Our target was a DUF192 domain-containing protein from Burkholderiaceae, with this sequence: MKPARISAGGAPLTLDLNITTGMFDRLKGWMGRKSIAERDALLIQPCNSIHTWFMYAPIDVVFLDRHRRVVGVRNNVGPRRLCMHWRAAAALELQAGRSAALGLAPGVQLDIDDGGTR

We started from this 87-residue minibinder: DDAAELERFKQPAKNEVDTVIGLIEDELRAEGKKDDAAKIKAAAPVLKTKIVDANEATPKGEVEIKINAKAAIENPENIADITVKHQ

In silico complex, binder last:
């Protein structure tokens, strides 16, 4: 996984973002995690669906289009779920409740400094 | 355009179904339930159809799927409860 910086509307978000860098990272995600901290963030890309089959804690799922604009938010997603958004190009996973705390909603533009990889 | 974007979504969504179905099969096989794992695998096409239909019907929302493995073992049409969330 690769660390990155993330901001919304020019304001840095208080998140320790990691970005998936390979097929195993994308497949594994946060499977097996017993707890998710408020600064934890995982960007899965490319991605238009996620699953929580082996999660032990709920998460928020933020779907982003290819321009990093929020197209959908699923808050408090429990284990054993599958979430999809056909307009999504990436999915951002956060601690349950963090999407609301950070004001993430459809239409919000995110900026992610990941080294410019497509 | 929206139509092209939706078409590009379908194969990745079907691939995600296969991933989740595989995890459920592995879980069942680890419990010694090989016949049940085969029934879950046989429900994969039903889940794929339901997911594509739900997403085609939900142009501005996202789809959440609850997988009902126990129910699917008895009847593959019961593989999923699908919830749509509108913006």
């Amino acid at each position: 996984m690769k660390p990155a910086r993330i901001s919304a509307g020019g304001a840095p978000l208080t998140l320790d973002l990691n970005i998936t860098t390979g097929m195993f990272d994308r497949l594994k995600g946060w499977m097996g995690r017993k707890s998710i901290a408020e600064r934890d963030a995982l960007l899965i890309q490319p991605c238009n669906s996620i699953h929580t089959w082996f999660m032990y804690a709920p998460i928020d799922v933020v779907f982003l289009d290819r321009h990093r604009r929020v197209v959908g938010v699923r808050n408090n997603v429990g284990p054993r779920r599958l979430c999809m958004h056909w307009r999504a190009a990436a999915a951002l996973e956060l601690q349950a409740g963090r999407s609301a705390a950070l004001g993430l909603a459809p239409g919000v533009q995110l900026d992610i400094d990941d080294g410019g990889t497509r | 355009d929206d139509a092209a974007e939706l078409e590009r979504f379908k194969q990745p969504a079907k691939n995600e179904v296969d991933t989740v179905i595989g995890l459920i099969e592995d879980e069942l096989r680890a419990e010694g339930k090989k016949d049940d794992a085969a029934k879950i695998k046989a429900a994969a096409p039903v889940l794929k159809t339901k997911i594509v239909d739900a997403n085609e019907a939900t142009p501005k929302g996202e789809v959440e799927i609850k997988i009902n493995a126990k129910a699917a073992i008895e009847n593959p049409e019961n593989i999923a409860d699908i919830t749509v969330k509108h913006q």

Every structure and outcome here came from a computed prediction of the interface, and no affinity was measured.

The first candidate was P12->H + K85->Q. The binder's P12, in helix 1, only grazed target N48 and S49, while its K85, in strand 2, hydrogen-bonded to the target's V73 backbone and lay against the similarly charged R74. Binding was evaluated for the pair, which was predicted neither to help nor to hurt. The histidine made hydrogen bonds to target N48 and S49, and the glutamine made one to R74. Perhaps these merely replaced bonds to water. The starting design remained our baseline, the design each candidate was built on and compared with.

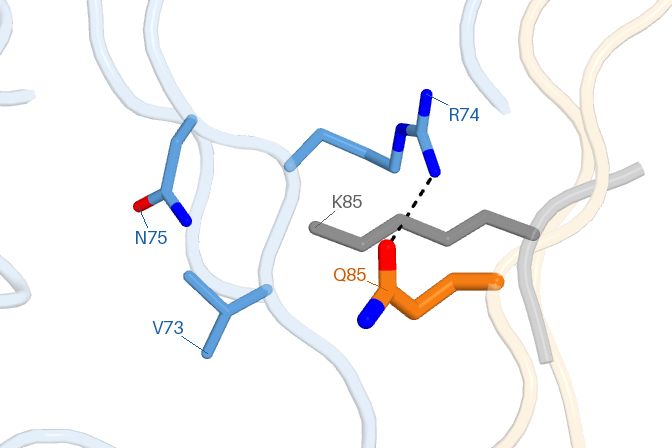
K85->Q near target V73 and R74, with the old side chain in gray, the new one in orange and target residues in blue. Throughout, dashed lines are the polar contacts of just the one model drawn; some don't hold up in repeat predictions, and the text doesn't count them.

Next came F9->Y + E27->D, both in helix 1. The phenylalanine had rested on target N48, M84 and W86. The glutamate had hydrogen-bonded to target W53, touched F54 and formed a salt bridge with R80. With both mutations applied, predicted binding was reduced. The binder could not be placed reliably on the target, so we had no new contacts to inspect and could not single out either mutation.

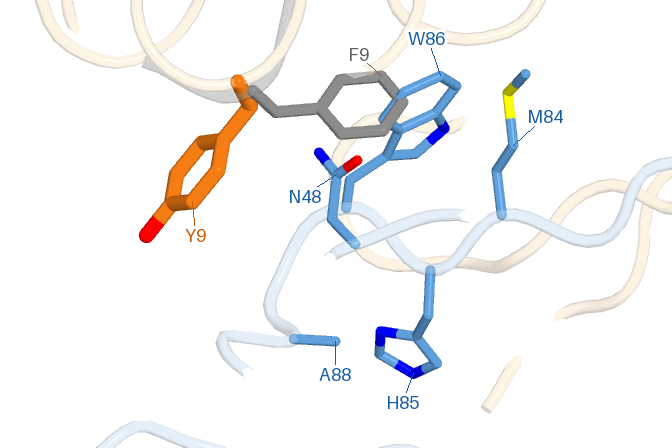
F9->Y, shown with target N48, M84 and W86.

Then we had F9->D alone, putting a small acid in place of the ring that met target N48, M84 and W86. This variant's computed affinity stayed about level with the baseline. The ring's contacts gave way to a backbone hydrogen bond with target N48, and the binder's A13 and I51 now touched target W86, which may have compensated.

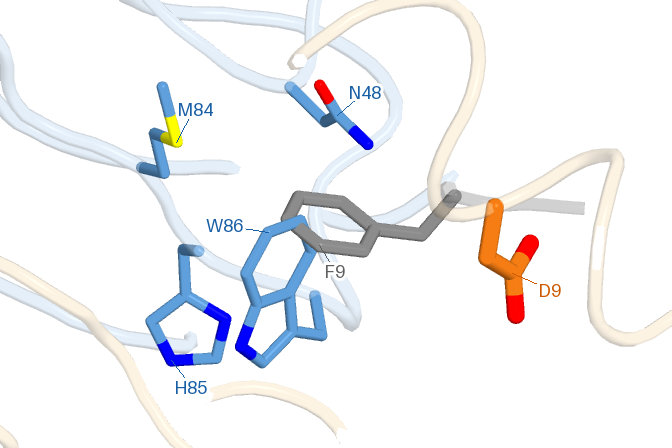
F9->D among target N48, M84 and W86.

G61->S + I67->V changed a loop glycine that skimmed target H85 and a strand 1 isoleucine that leaned on target W53. So here was the deal with this variant: it was predicted to bind worse. The valine still reached W53 and the serine brushed target W86, but the binder lost T58's backbone hydrogen bond to W86 and E64's salt bridge to target R81. A less flexible loop or a shorter hydrophobic side chain could each have been responsible.

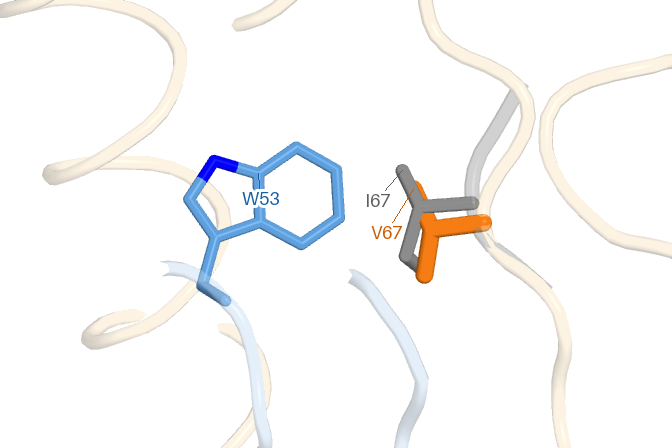
I67->V beside target W53.

Back in helix 1, we had E5->D + E16->L. Binder E5 had touched target W86 and formed a salt bridge with R87, and binder E16 had lain against target S49 and L82. When we introduced the pair, what we saw in the model was steady binding. The aspartate kept W86 but lost R87, while the leucine added target I50 and H51. A loss and a gain may have cancelled, or neither may have mattered much.

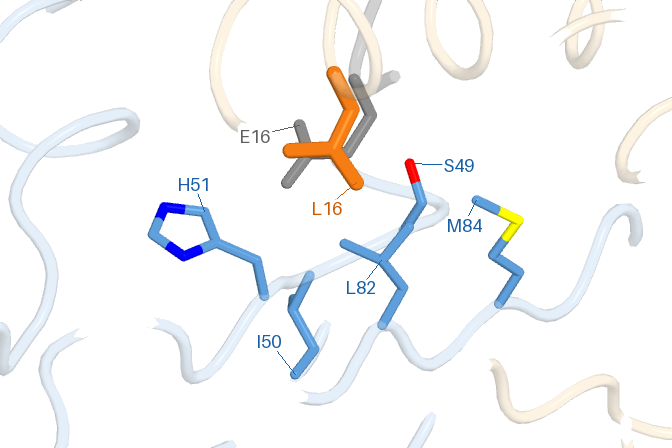
E16->L facing target S49, I50, H51 and L82.

K85->F returned to the binder lysine that bonded to the target's V73 backbone and held its positive charge close to R74. Binding was evaluated for this mutation, which helped in the prediction. The phenylalanine gave up the hydrogen bond and settled against R74. Glutamine had also removed the charge, with no net benefit in its pairing, so relief of repulsion was probably only part of the story. An aromatic ring offers arginine a broad, electron-rich face, and that may have made the difference. This became the baseline.

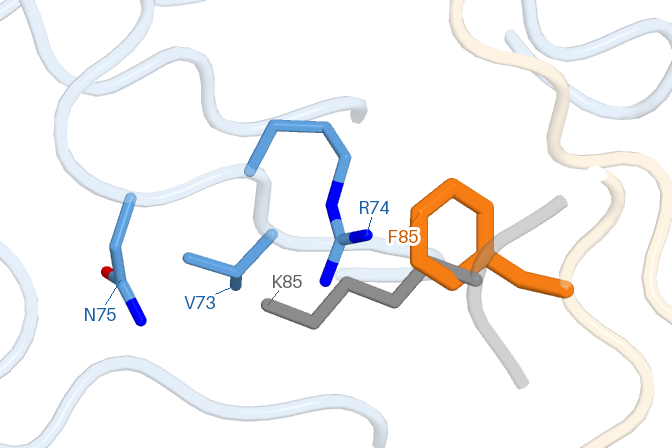
K85->F next to target V73, R74 and N75.

On that background came I65->W. This strand 1 isoleucine had paired its backbone with target L82 and tucked its side chain against L82 and M84. With the tryptophan in place, modelled binding was reduced. The backbone pairing survived, but both side-chain contacts went, and the binder's N55 let go of target W86. The bulky indole presumably fitted poorly and shifted its neighbours.

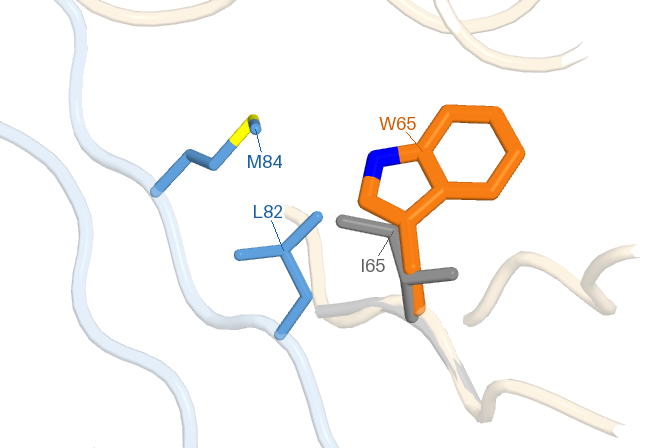
I65->W alongside target L82 and M84.

I51->L moved just one methyl branch, on a helix 2 residue that touched target M84. The variant's predicted affinity sank below the baseline. Leucine still met M84, but binder V20 lost target W53, and binder N55 lost its backbone hydrogen bond to target W86. Side-chain shape here may have influenced how the helices sat, although the contacts offered no firm explanation.

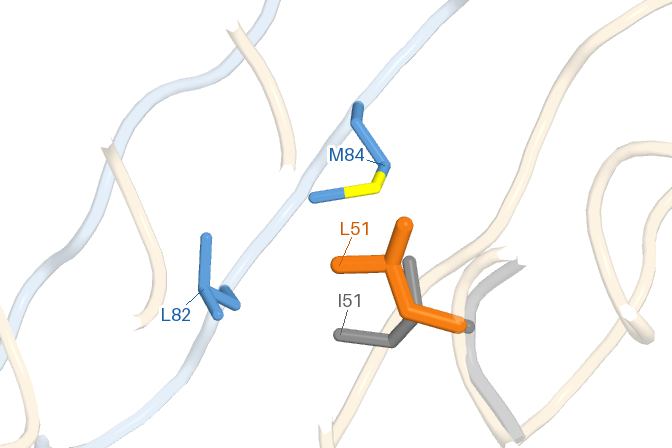
I51->L, with target L82 and M84 nearby.

I65->F put a different ring in place of the isoleucine that nestled against target L82 and M84. Here the deal was that the variant bound about the same in the model. Like tryptophan, phenylalanine kept the backbone bond and lost both side-chain contacts, so that loss alone could not explain the tryptophan result. The smaller ring was probably easier to accommodate, and binder N55 stayed against target W86, though without its hydrogen bond.

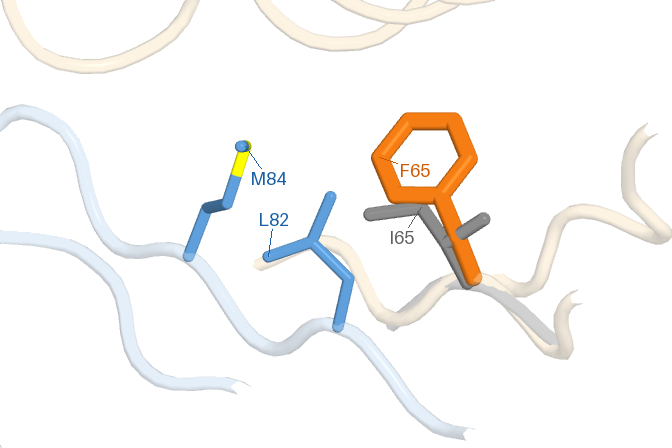
I65->F alongside target L82 and M84.

F9->N + I51->W changed two binder residues that shared target M84, with the phenylalanine also covering N48 and W86. When we introduced them, what we saw was far looser predicted binding. The asparagine hydrogen-bonded with target N48 and the W86 backbone, and the tryptophan still touched M84. However, binder E27 lost its salt bridge to target R80, and binder N55 came away from W86. Since position 9 had tolerated aspartate and position 51 had fared poorly even with leucine, crowding at 51 was a reasonable suspect, but it was never tested alone.

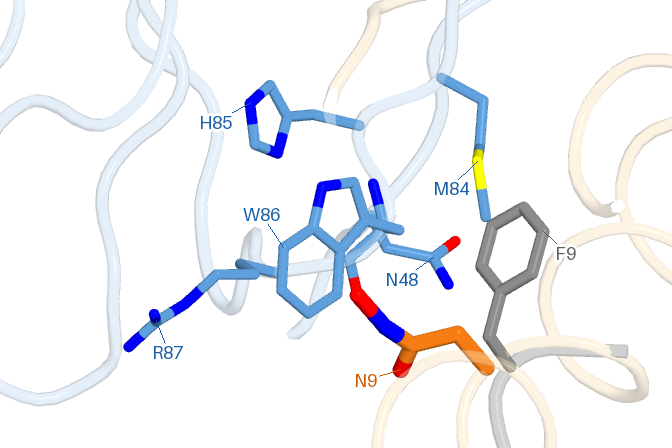
F9->N among target N48, M84 and W86.

T19->S + I65->V shortened a helix 1 residue at the fringe of target H51, along with the isoleucine on target L82 and M84. Binding was evaluated for this combination, which neither helped nor hurt in the calculation. The serine just skimmed target L27. The valine lost M84 but kept both its backbone bond and its side-chain contact with L82, suggesting that a smaller, strand-friendly residue was enough.

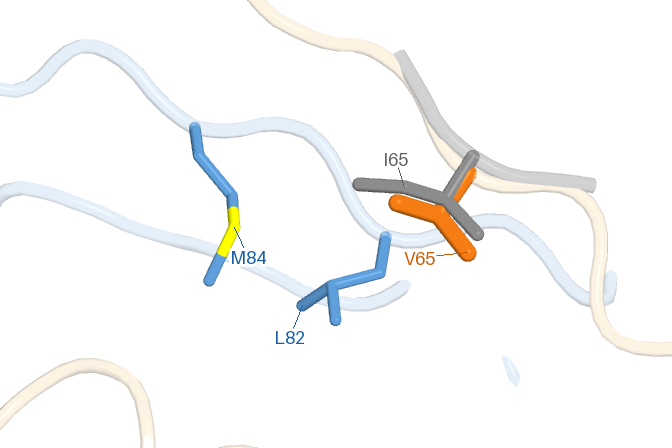
I65->V alongside target L82 and M84.

One step along strand 1, K66->L replaced a lysine that lay against another positive residue, target R81. With this mutation applied, binding was expected to be maintained. Leucine kept the contact, binder E64 gained a salt bridge to R81, and binder I67 paired its backbone with target R80. Those changes looked favorable, so the contacts did not explain the flat result. The baseline still carried only K85->F.

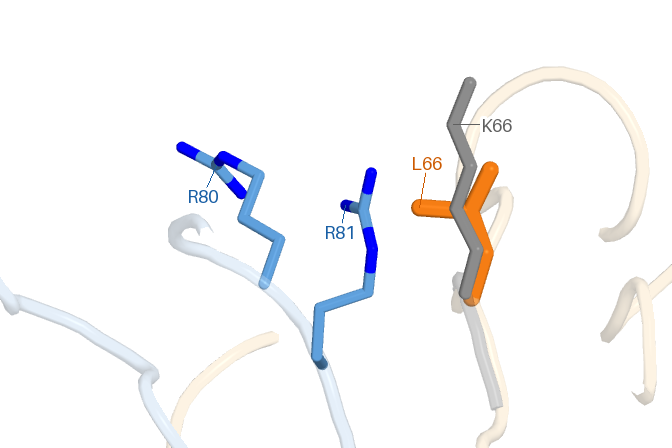
K66->L near target R80 and R81.

N55->V altered a helix 2 asparagine that both touched target W86 and shared a backbone hydrogen bond with it. The variant's modelled affinity fell below the baseline. Valine kept the contact without the bond, and the binder's P59 lost its backbone hydrogen bond to target R87. A branched, nonpolar residue may have been a poorer support for the helix and the loop after it.

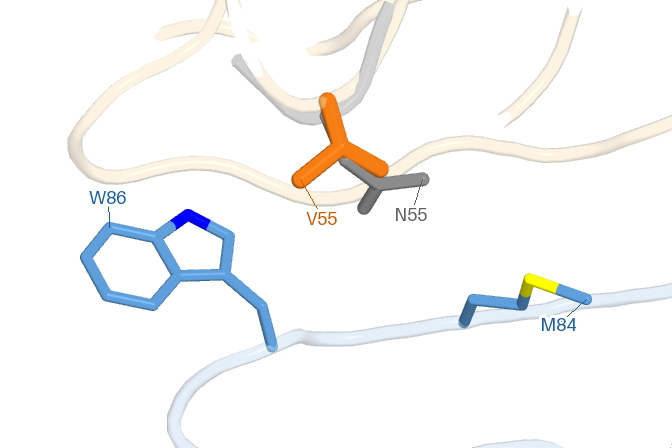
N55->V beside target M84 and W86.

Then came L6->F + A69->V. The leucine, in helix 1, had rested on target W86, while the alanine, in helix 3, had no consistent contact with the target. So here was the deal with this pair: it was predicted to bind far better. The phenylalanine lay against W86, the valine reached target W53, and binder E5 regained its salt bridge to target R87. Fuller hydrophobic coverage of both tryptophans was the likely reason, though we could not divide the credit. Both mutations joined K85->F in the baseline.

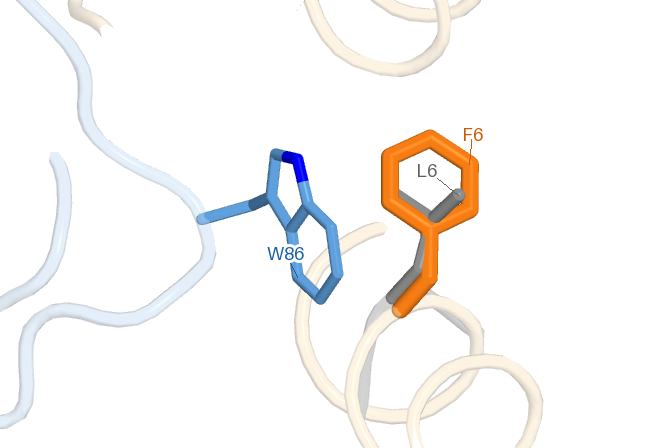
L6->F next to target W86.

D2->E + P12->N changed two helix 1 residues. The aspartate had touched target W86 and formed a salt bridge with R87, and the proline had hardly reached target N48. When we introduced these, the model showed looser binding. Both new residues kept those contacts, but binder E5 lost R87 and binder E16 lost target S49. The longer acid may have competed with E5, or replacing proline may have altered the helix.

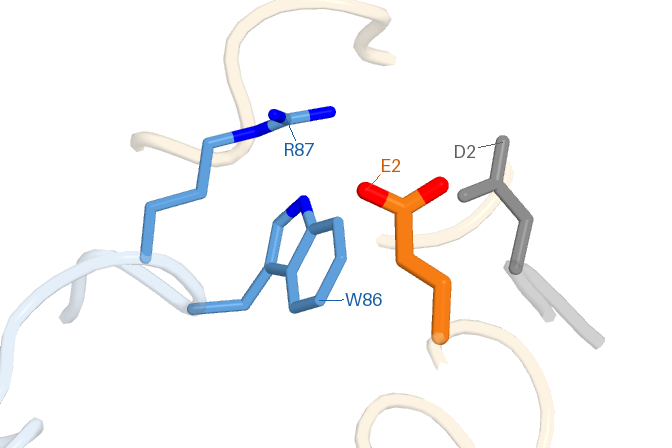
D2->E near target W86 and R87, with the old binder laid onto the new pose.

E5->D + E16->I revisited two glutamates. In this baseline, binder E5 touched target W86 and paired with R87, while binder E16 met target S49, I50 and L82 and hydrogen-bonded to the H51 backbone. Binding was evaluated for the two mutations, which together were predicted to hurt. The aspartate again lost R87, and the isoleucine touched all four of the glutamate's partners but could not make its hydrogen bond. Those polar contacts may have mattered more here than in the earlier, neutral leucine pairing, but both the baseline and the side chain differed.

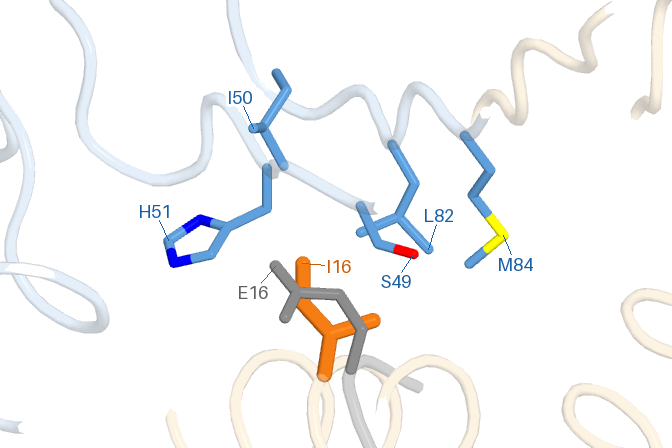
E16->I facing target S49, I50, H51 and L82.

The best design overall was therefore L6->F + A69->V + K85->F, with a confidently modelled interface and far better predicted binding than the start: DDAAEFERFKQPAKNEVDTVIGLIEDELRAEGKKDDAAKIKAAAPVLKTKIVDANEATPKGEVEIKINVKAAIENPENIADITVFHQ

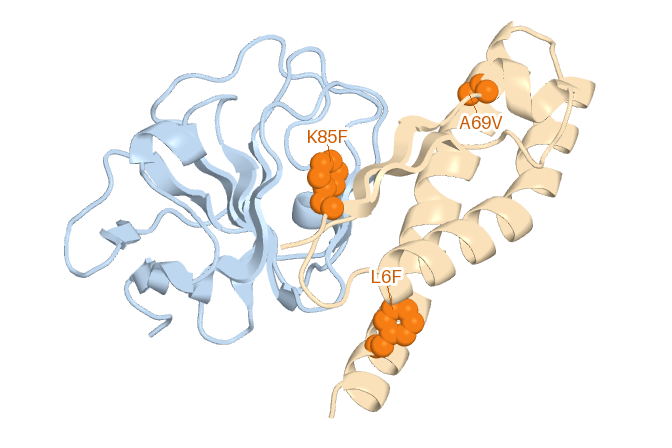
The whole final complex, with the target in pale blue, the binder in pale orange and the side chains that differ from the start as orange spheres.

So what did this target want from a binder? The predictions favored hydrophobic cover for two target tryptophans, with binder F6 and F9 on W86, and binder V20, L23, I24, I67 and V69 around W53. They favored an aromatic ring at binder position 85 against target R74. Between the tryptophans, binder V63 and I65 paired their backbones with target M84 and L82, supported by isoleucine at binder position 51 and asparagine at 55. The best design also matched binder acids to target arginines: D2 and E5 to R87, E27 to R80, and E62 and E64 to R74.

The predictions argued against leucine at binder position 51, valine at 55 and tryptophan at 65, each unfavorable alone. They also disfavored several pairs whose members were not separated, most strongly F9->N + I51->W, and including those that shortened binder E27 or I67. Binder positions 9, 65 and 66 tolerated some variety, but extra hydrogen bonds or salt bridges did not reliably raise predicted affinity. The gains came with added nonpolar surface against the target's two tryptophans and its R74.